The starting design is a 70-residue minibinder made of two helices joined by a loop, and it lies with both helices against its target, a UspA domain-containing protein from Burkholderiales.

Target sequence: MTRILVPIEPEEPARTRSAIEQVVRMRRSDRVTVRLLRVQPKVSGHVAMLFSARELLELQLEAGAEDLQYAQRLLDLAGVPYASTVLVGRTAETIAMAARDYGCDRIVFGRDEPGLAGRIFGSLAQQVRQHLGASGDPQVIGS

Starting design: MKFKSRKKRIDLKILKRSFLKEFIEADDRVDADTYKNADGMTPEEVDEAEDKAYDEVDIKFDEKIERFLQ

The predicted pose of the binder on its target:
Amino acid sequence: MTRILVPIEPEEPARTRSAIEQVVRMRRSDRVTVRLLRVQPKVSGHVAMLFSARELLELQLEAGAEDLQYAQRLLDLAGVPYASTVLVGRTAETIAMAARDYGCDRIVFGRDEPGLAGRIFGSLAQQVRQHLGASGDPQVIGS
Amino acid sequence: MKFKSRKKRIDLKILKRSFLKEFIEADDRVDADTYKNADGMTPEEVDEAEDKAYDEVDIKFDEKIERFLQ
């Protein structure tokens, strides 16, 4: 049973679709479990002062759950069961931490589609690899 | 007859949540831009670049909220 973490970048729907398609392909040949992860940014400054700490957390968890809906719909259409998690923190660090905490074997990032005018430079995947180190941590797939 | 007090409270709640949504979207764009330019950077260099960009978002929204409150 391969445990897969799929980080969701709401500003990157093409990458989300690519990641989900990759996971669906993996399920055809292997037994997998799928966990979707949205990392919400920390909110600071005067914006944070508009809310109590409890209210802010509730709103961010709600927004993060909304951010996952596209990926959830794609997995539902493919008949693939999944769990969903929303966390707040720095993106690459939090992904690496979550992969370790949930015992994930793989972290699957998507790729930009060549036919879309998307930009592909450096990668979140590479930053997550750096946070995981070299010591047999989860395999990071994609760019 | 206008219900300014009740409408003002409803408008304020909607506006506060709109500021939050815009702020989160701005921070998400900082992440996307930072990671596009992160090739060859250490995690510490990426963290520093993110911190600077997040500070700029904070300043922008602090100014926006201060103008609203005046």

On the binder's first helix, Phe19, Leu20 and Phe23 cover a hydrophobic patch formed by the target's Val43, Val47, Leu50, Phe51, Leu56 and Leu59. Further along, binder Tyr35 rests near target Leu124. The second helix brings acidic side chains to target Arg90 and continues past target His46. All structures and outcomes here come from a prediction model, and none is a laboratory measurement.

Each round changes one binder residue in the baseline, meaning the best design so far.

## Round 1: position 47

The first replacement is aspartate 47 to alanine, in the second helix, where the aspartate forms a salt bridge with target Arg90. The predicted affinity equals that of the baseline, more or less, so the baseline stays. Alanine only grazes Arg90. Binder Glu50 and Asp51 also pair with that arginine, which may make this bridge dispensable.

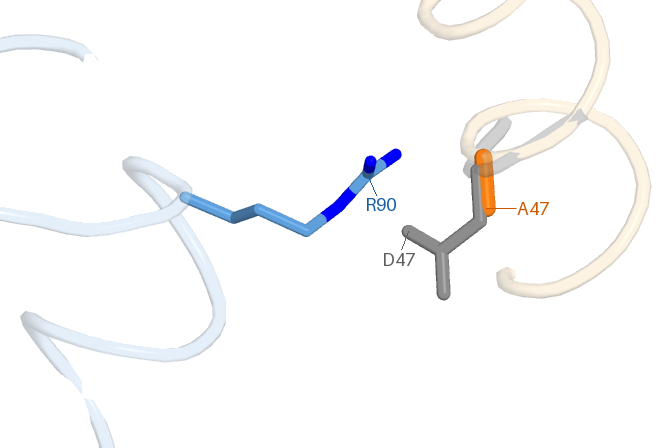
Aspartate 47 to alanine beside target Arg90, with the old side chain gray, the new one orange and target residues blue. Dashes in these pictures mark polar contacts in a single prediction; the text counts only contacts that most of the models share.

## Round 2: position 24

Isoleucine 24 to valine shortens a first-helix side chain that lies against target Gln40 and Pro41. Once valine is in the sequence, affinity is expected to be lower, and the isoleucine stays. Valine reaches only Pro41. With one carbon fewer, it probably buries less hydrophobic surface.

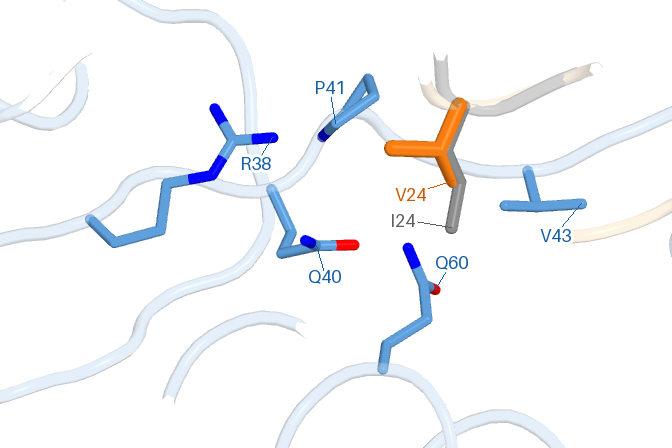
Isoleucine 24 to valine, with target Gln40, Pro41 and Gln60.

## Round 3: position 24

Isoleucine 24 to threonine puts a hydroxyl at the same site against target Gln40 and Pro41. The predicted effect is that binding gets much weaker, so the baseline is kept.

Threonine touches only Pro41. Binder Leu20 loses target Val43, and binder Asp58 loses its hydrogen bond to target Ser44, although binder Lys16 and Lys36 gain salt bridges. Threonine is about the size of valine, so the larger penalty suggests that this site dislikes polarity as well as lost bulk.

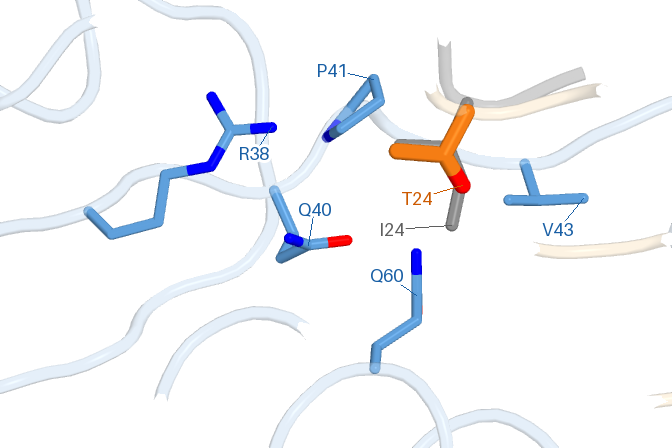
Isoleucine 24 to threonine, with target Gln40, Pro41 and Val43.

## Round 4: position 66

Glutamate 66 to leucine changes a residue late in the second helix that leans on target His46 and hydrogen-bonds to it. When leucine is introduced, modelled binding is left essentially unchanged, and the baseline stands. Leucine keeps the contact without the hydrogen bond, while binder Tyr54 picks up target Arg90. The bond may be worth little because water can satisfy the same groups.

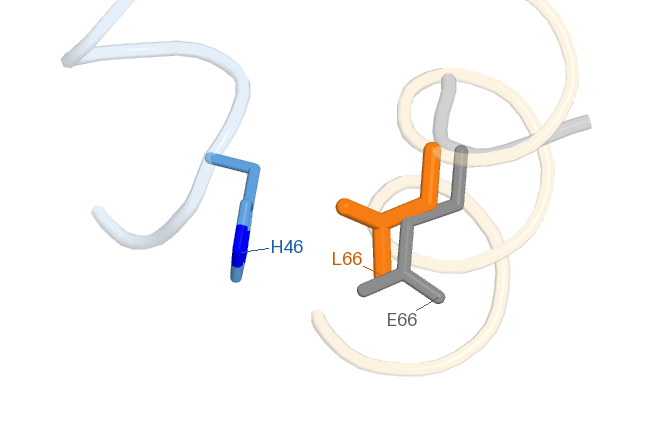
Glutamate 66 to leucine beside target His46.

## Round 5: position 61

Phenylalanine 61 to leucine removes a second-helix aromatic ring that rests on target Val47. Swap in leucine and the design is predicted to end up a weaker binder, so phenylalanine remains. Leucine still touches Val47, and the contacts alone do not explain the drop. The broader ring may fill the space better or help hold the helices together.

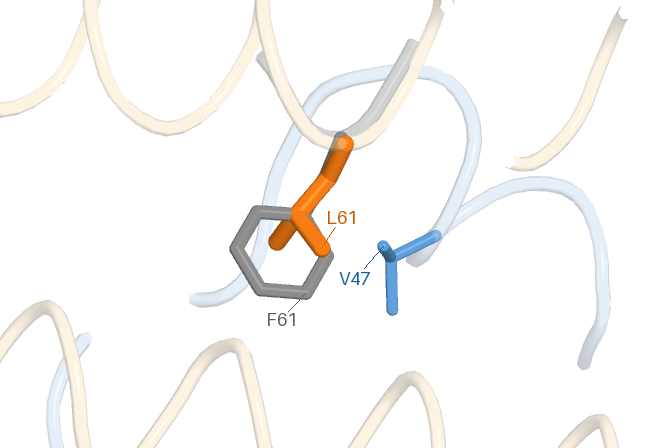
Phenylalanine 61 to leucine beside target Val47.

## Round 6: position 29

Arginine 29 to lysine keeps the charge of a first-helix residue that only brushes target Glu11. The predicted affinity conferred by lysine exceeds that of the baseline, and this design becomes the new baseline.

Lysine's contact with Glu11 is just as slight. The changes lie elsewhere: binder Lys36 forms a salt bridge with target Glu12, the backbone of binder Pro43 hydrogen-bonds to target Gln127, and binder Tyr54 meets target Arg90. The benefit therefore looks indirect, perhaps a small adjustment in how the helices sit.

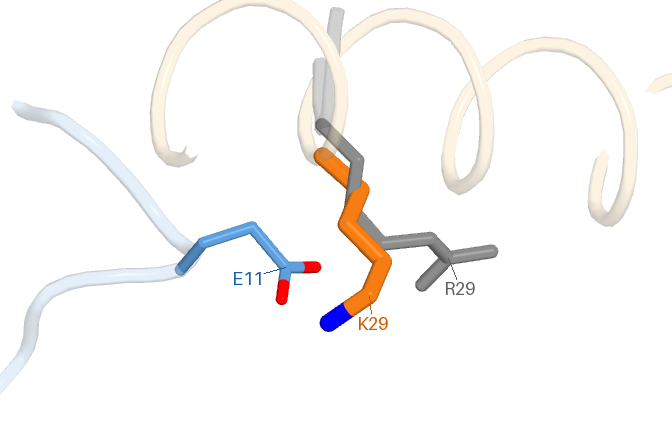
Arginine 29 to lysine near target Glu11.

## Round 7: position 35

Tyrosine 35 to arginine exchanges a ring for a flexible, charged side chain near the end of the first helix, where the tyrosine now lies against target Ser123 and Leu124. With arginine in the sequence, computed affinity is lower, and the replacement is dropped.

Arginine keeps those neighbors and adds a salt bridge to target Glu9, while binder Glu50 gains a hydrogen bond to target Gln127. However, binder Pro43 and Val46 lose Gln127, and binder Lys36 loses target Glu12. The new ion pair apparently cannot make up for the ring's fit.

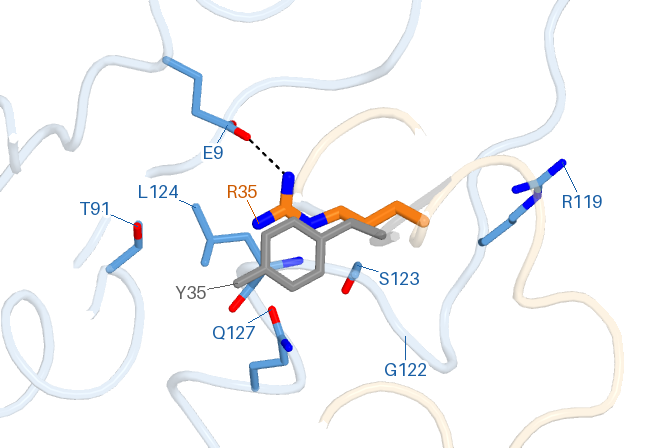
Tyrosine 35 to arginine, with target Glu9, Ser123, Leu124 and Gln127.

## Round 8: position 62

Aspartate 62 to asparagine neutralizes a second-helix residue that touches target His46 and hydrogen-bonds to its backbone and side chain. The predicted effect is that binding gets stronger, so Asn62 joins Lys29 in the baseline.

Asparagine stays against His46 without those hydrogen bonds. Binder Lys16 and Arg17 gain salt bridges to target Glu55 and Glu62, and binder Phe19 reaches target Val47. Some contacts go, including binder Asp58's bond to target Ser44. Removing a charge may make this spot cheaper to bury and let the first helix settle more favorably.

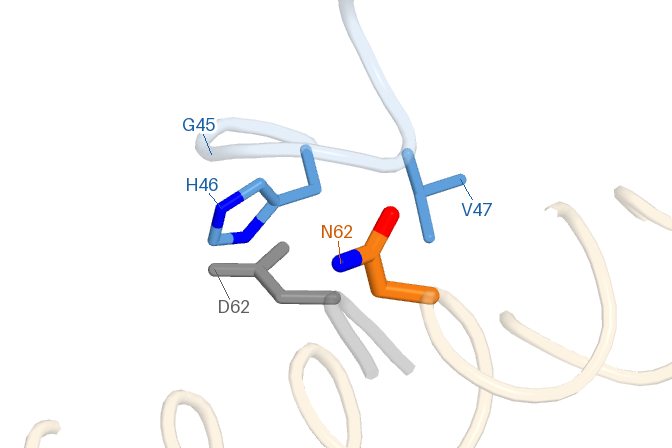
Aspartate 62 to asparagine, with target Gly45, His46 and Val47.

## Round 9: position 51

Aspartate 51 to alanine removes a second-helix carboxylate that pairs with target Arg90. When alanine is introduced, modelled binding is greatly weakened, and the aspartate is retained. Alanine makes no lasting contact, and binder Tyr54 comes away from target Pro41. Set beside round 1, this suggests that the acids around Arg90 are unequal, with Asp51 better placed to anchor the helix than Asp47.

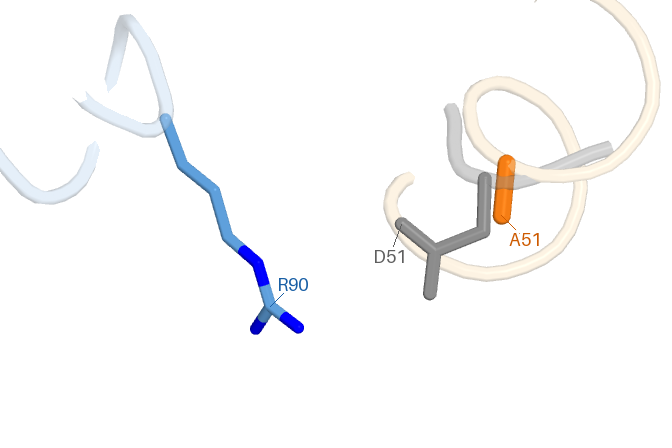
Aspartate 51 to alanine beside target Arg90.

## Round 10: position 35

Tyrosine 35 to arginine is now tried with Asn62 present. In this baseline the tyrosine nestles among target Thr91, Ala92, Leu124 and Gln127 and hydrogen-bonds to the Ala92 backbone. Swap in arginine and the design is predicted to be a far weaker binder, so tyrosine stays.

Arginine again meets target Glu9, Ser123 and Leu124, but gives up the Ala92 bond. Binder Met41 also loses its backbone bond to target Gln127, and binder Tyr54 loses target Pro41. The tyrosine is more fully engaged here, which plausibly explains the steeper cost.

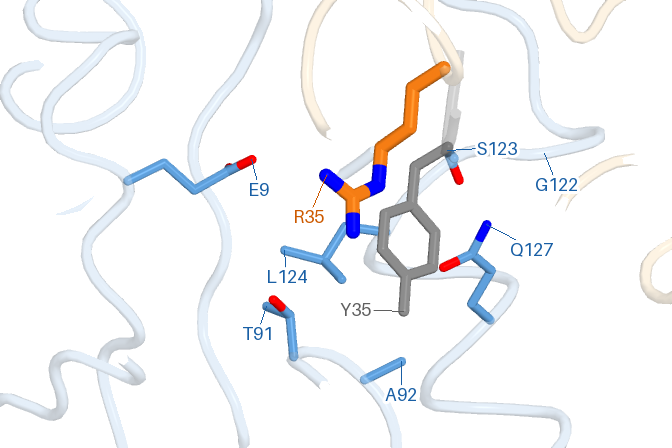
Tyrosine 35 to arginine, with target Glu9, Thr91, Ala92, Leu124 and Gln127.

## Round 11: position 46

Valine 46 to threonine adds a hydroxyl early in the second helix, where valine touches target Gln127. The computed affinity roughly equals that of the baseline, which is kept. Threonine preserves the contact and adds a hydrogen bond to Gln127. That bond probably just repays the cost of taking the hydroxyl out of water.

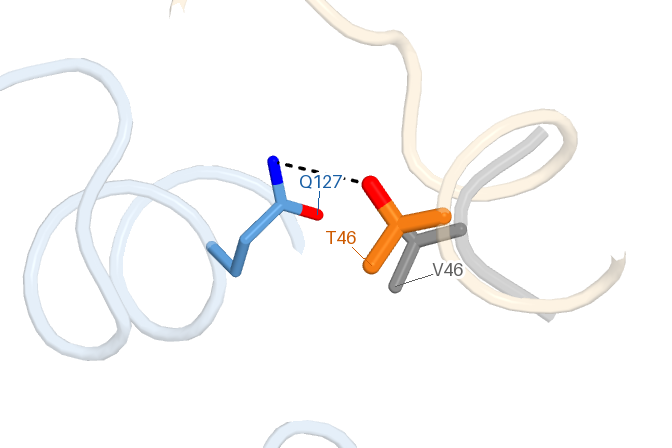
Valine 46 to threonine beside target Gln127.

## Round 12: position 13

Lysine 13 to tyrosine alters a first-helix residue with no consistent target contact. Once tyrosine is in place, affinity is expected to be lower, so lysine remains. Tyrosine finds no partner either, and binder Ile24 loses target Gln40. The contacts offer no clear explanation, though losing a positive charge near an acidic target surface could contribute.

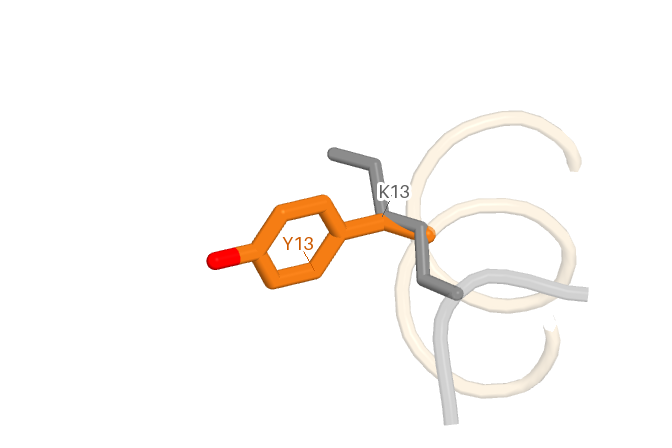
Lysine 13 to tyrosine, with no target residue close enough to be drawn.

## Round 13: position 65

Isoleucine 65 to alanine trims a second-helix side chain that covers target Val47 and Leu50. The predicted effect is that binding gets weaker, and the baseline is unchanged.

The binder moves on the target, leaving alanine against target His46 and Val47. Binder Asn62 and Glu66 gain hydrogen bonds to His46, but binder Lys16 loses its bond to the target Leu50 backbone, and both Lys16 and Arg17 lose salt bridges. A methyl group may be too short to hold this end in position.

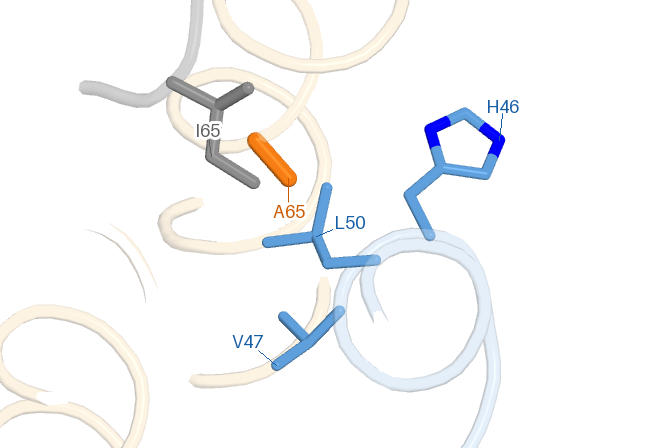
Isoleucine 65 to alanine, with target His46, Val47 and Leu50.

## Round 14: position 58

Aspartate 58 to leucine makes a second-helix site nonpolar. The aspartate now sits against target Gly45 and His46, hydrogen-bonding to the His46 side chain and to the backbone of His46 and Val47. When leucine is introduced, predicted binding is sharply weakened, and the replacement is discarded.

Leucine touches only Gly45, and binder Phe19, Ile24 and Lys36 each lose a contact. The aspartate appears to cap the start of a target helix by accepting hydrogen bonds from its exposed backbone NH groups, which leucine cannot do.

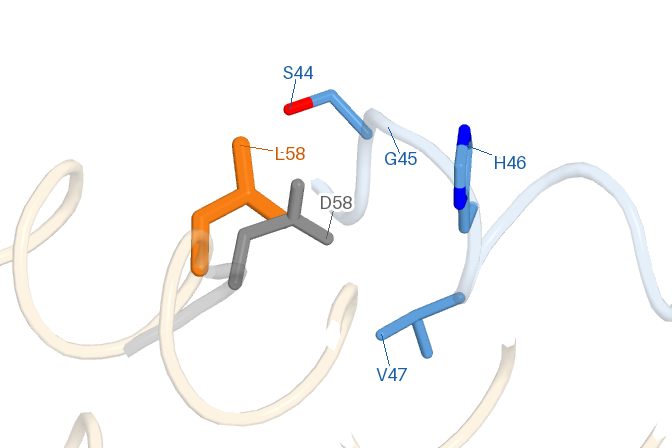
Aspartate 58 to leucine, with target Gly45, His46 and Val47.

## Round 15: position 24

Isoleucine 24 to leucine moves the branch point of a side chain that now touches target Gln40, Pro41 and Gln60. Swap in leucine and the design is expected to bind much like the baseline, so isoleucine stays.

Leucine keeps Pro41 and Gln60 but not Gln40, and binder Leu20 loses target Val43. Since those losses are tolerated here, they probably do not account for the valine and threonine results. Hydrophobic bulk fits all three variants better as an explanation.

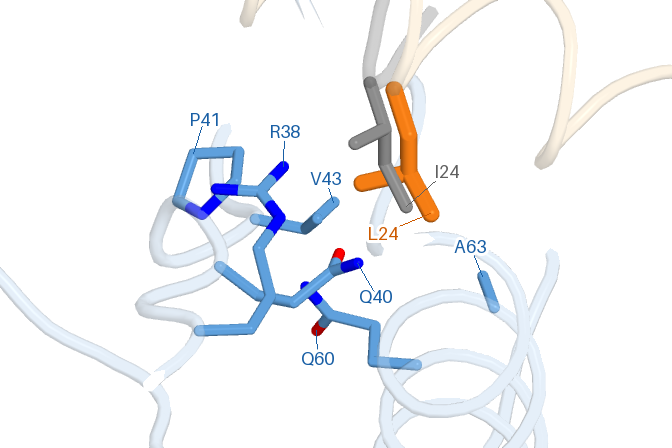
Isoleucine 24 to leucine, with target Gln40, Pro41 and Gln60.

## Round 16: position 38

Alanine 38 to leucine enlarges a residue in the binder's loop that sits against target Gly122. The predicted affinity trails far behind that of the baseline, and alanine is kept.

Leucine touches more of the target, adding Ser123 and Gln127. Yet binder Tyr35 loses target Ala92, binder Met41 loses its backbone bond to Gln127, and binder Tyr54 loses target Pro41. The extra bulk seems to wedge the loop away and disturb more useful contacts.

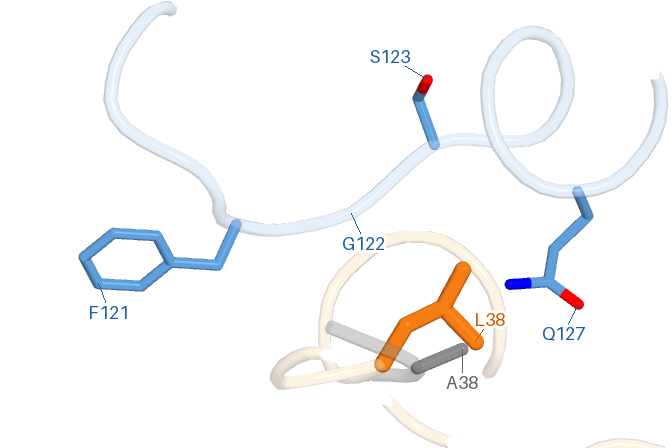
Alanine 38 to leucine, with target Gly122, Ser123 and Gln127.

## Round 17: position 58

Aspartate 58 to glutamate keeps the charge but lengthens the side chain that hydrogen-bonds to target His46 and Val47. Once glutamate is in the sequence, modelled affinity is much lower, so aspartate remains.

Glutamate retains target Gly45 and the His46 backbone bond but loses the other hydrogen bonds. Binder Phe19 leaves target Val47 and Leu50, and binder Lys21 loses its salt bridge to target Glu66. Together with the leucine result, this suggests the site needs an acceptor at just the right reach.

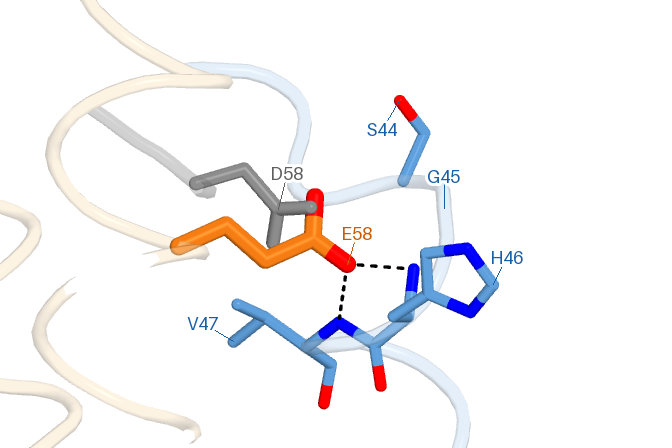
Aspartate 58 to glutamate, with target Gly45, His46 and Val47.

## Round 18: position 17

Arginine 17 to lysine changes a first-helix residue that lies along target Leu59 and forms salt bridges with target Glu62 and Glu66. The expected effect is that binding gets neither stronger nor weaker, and the baseline stays. Lysine keeps Leu59 and Glu62 but misses Glu66. A long, positive side chain seems sufficient, perhaps because binder Lys21 also pairs with that glutamate.

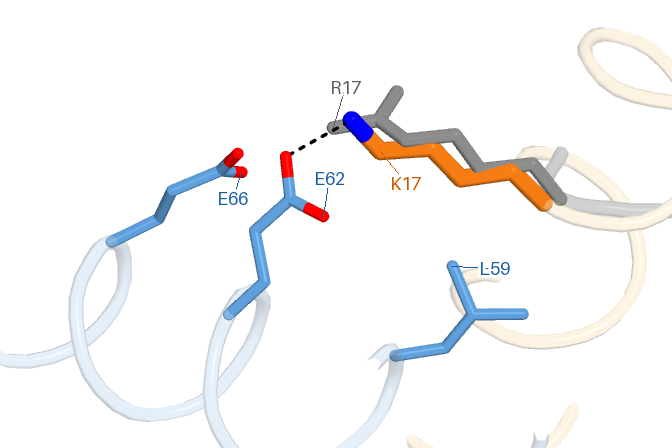
Arginine 17 to lysine, with target Leu59, Glu62 and Glu66.

## Round 19: position 65

Isoleucine 65 to asparagine puts a polar amide where the isoleucine meets target Val47 and Leu50. When asparagine is introduced, predicted binding is essentially unchanged, and isoleucine is retained. Asparagine keeps Leu50, and the backbone of binder Lys36 gains a hydrogen bond to target Arg119. Given that alanine lost Leu50 and fared worse, reaching that residue may matter more here than being hydrophobic.

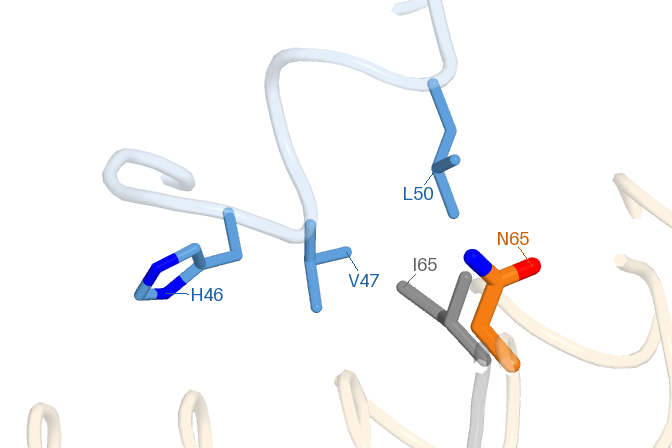
Isoleucine 65 to asparagine, with target His46, Val47 and Leu50.

## The final design

The best design overall is the one from round 8, carrying arginine 29 to lysine and aspartate 62 to asparagine. It is predicted to bind far better than the start, and its interface is modelled with confidence.

Final sequence: MKFKSRKKRIDLKILKRSFLKEFIEADDKVDADTYKNADGMTPEEVDEAEDKAYDEVDIKFNEKIERFLQ

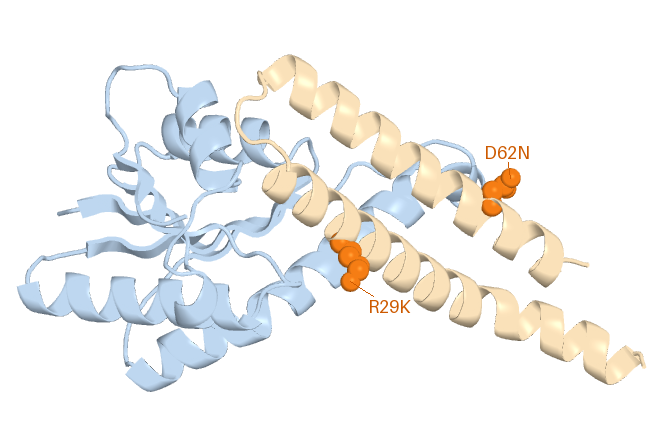
The final complex, with the target pale blue, the binder pale orange and the side chains that differ from the start as orange spheres.

## What this target wants

The predictions favor a few closely fitted anchors on the binder: aspartate at 58 against the backbone of target His46 and Val47, aspartate at 51 facing target Arg90, and tyrosine at 35 between target Ala92 and Leu124. They also favor isoleucine or leucine at binder position 24, phenylalanine at 61, a small residue at 38, and a side chain at 65 long enough to reach target Leu50. Binder Phe19, Leu20 and Phe23 cover the hydrophobic patch in both the starting and final models, though they were never varied.

Around these anchors, the predictions prefer neutral asparagine to aspartate at binder position 62, lysine to arginine at 29, and lysine to tyrosine at 13. Either arginine or lysine serves at 17, and positions 46, 47 and 66 each tolerate the replacement tried. The changes to avoid are shrinking position 24 or making it polar, lengthening Asp58 or making it nonpolar, removing the acid at 51, crowding the loop at 38, and trading the Tyr35 ring for a salt bridge.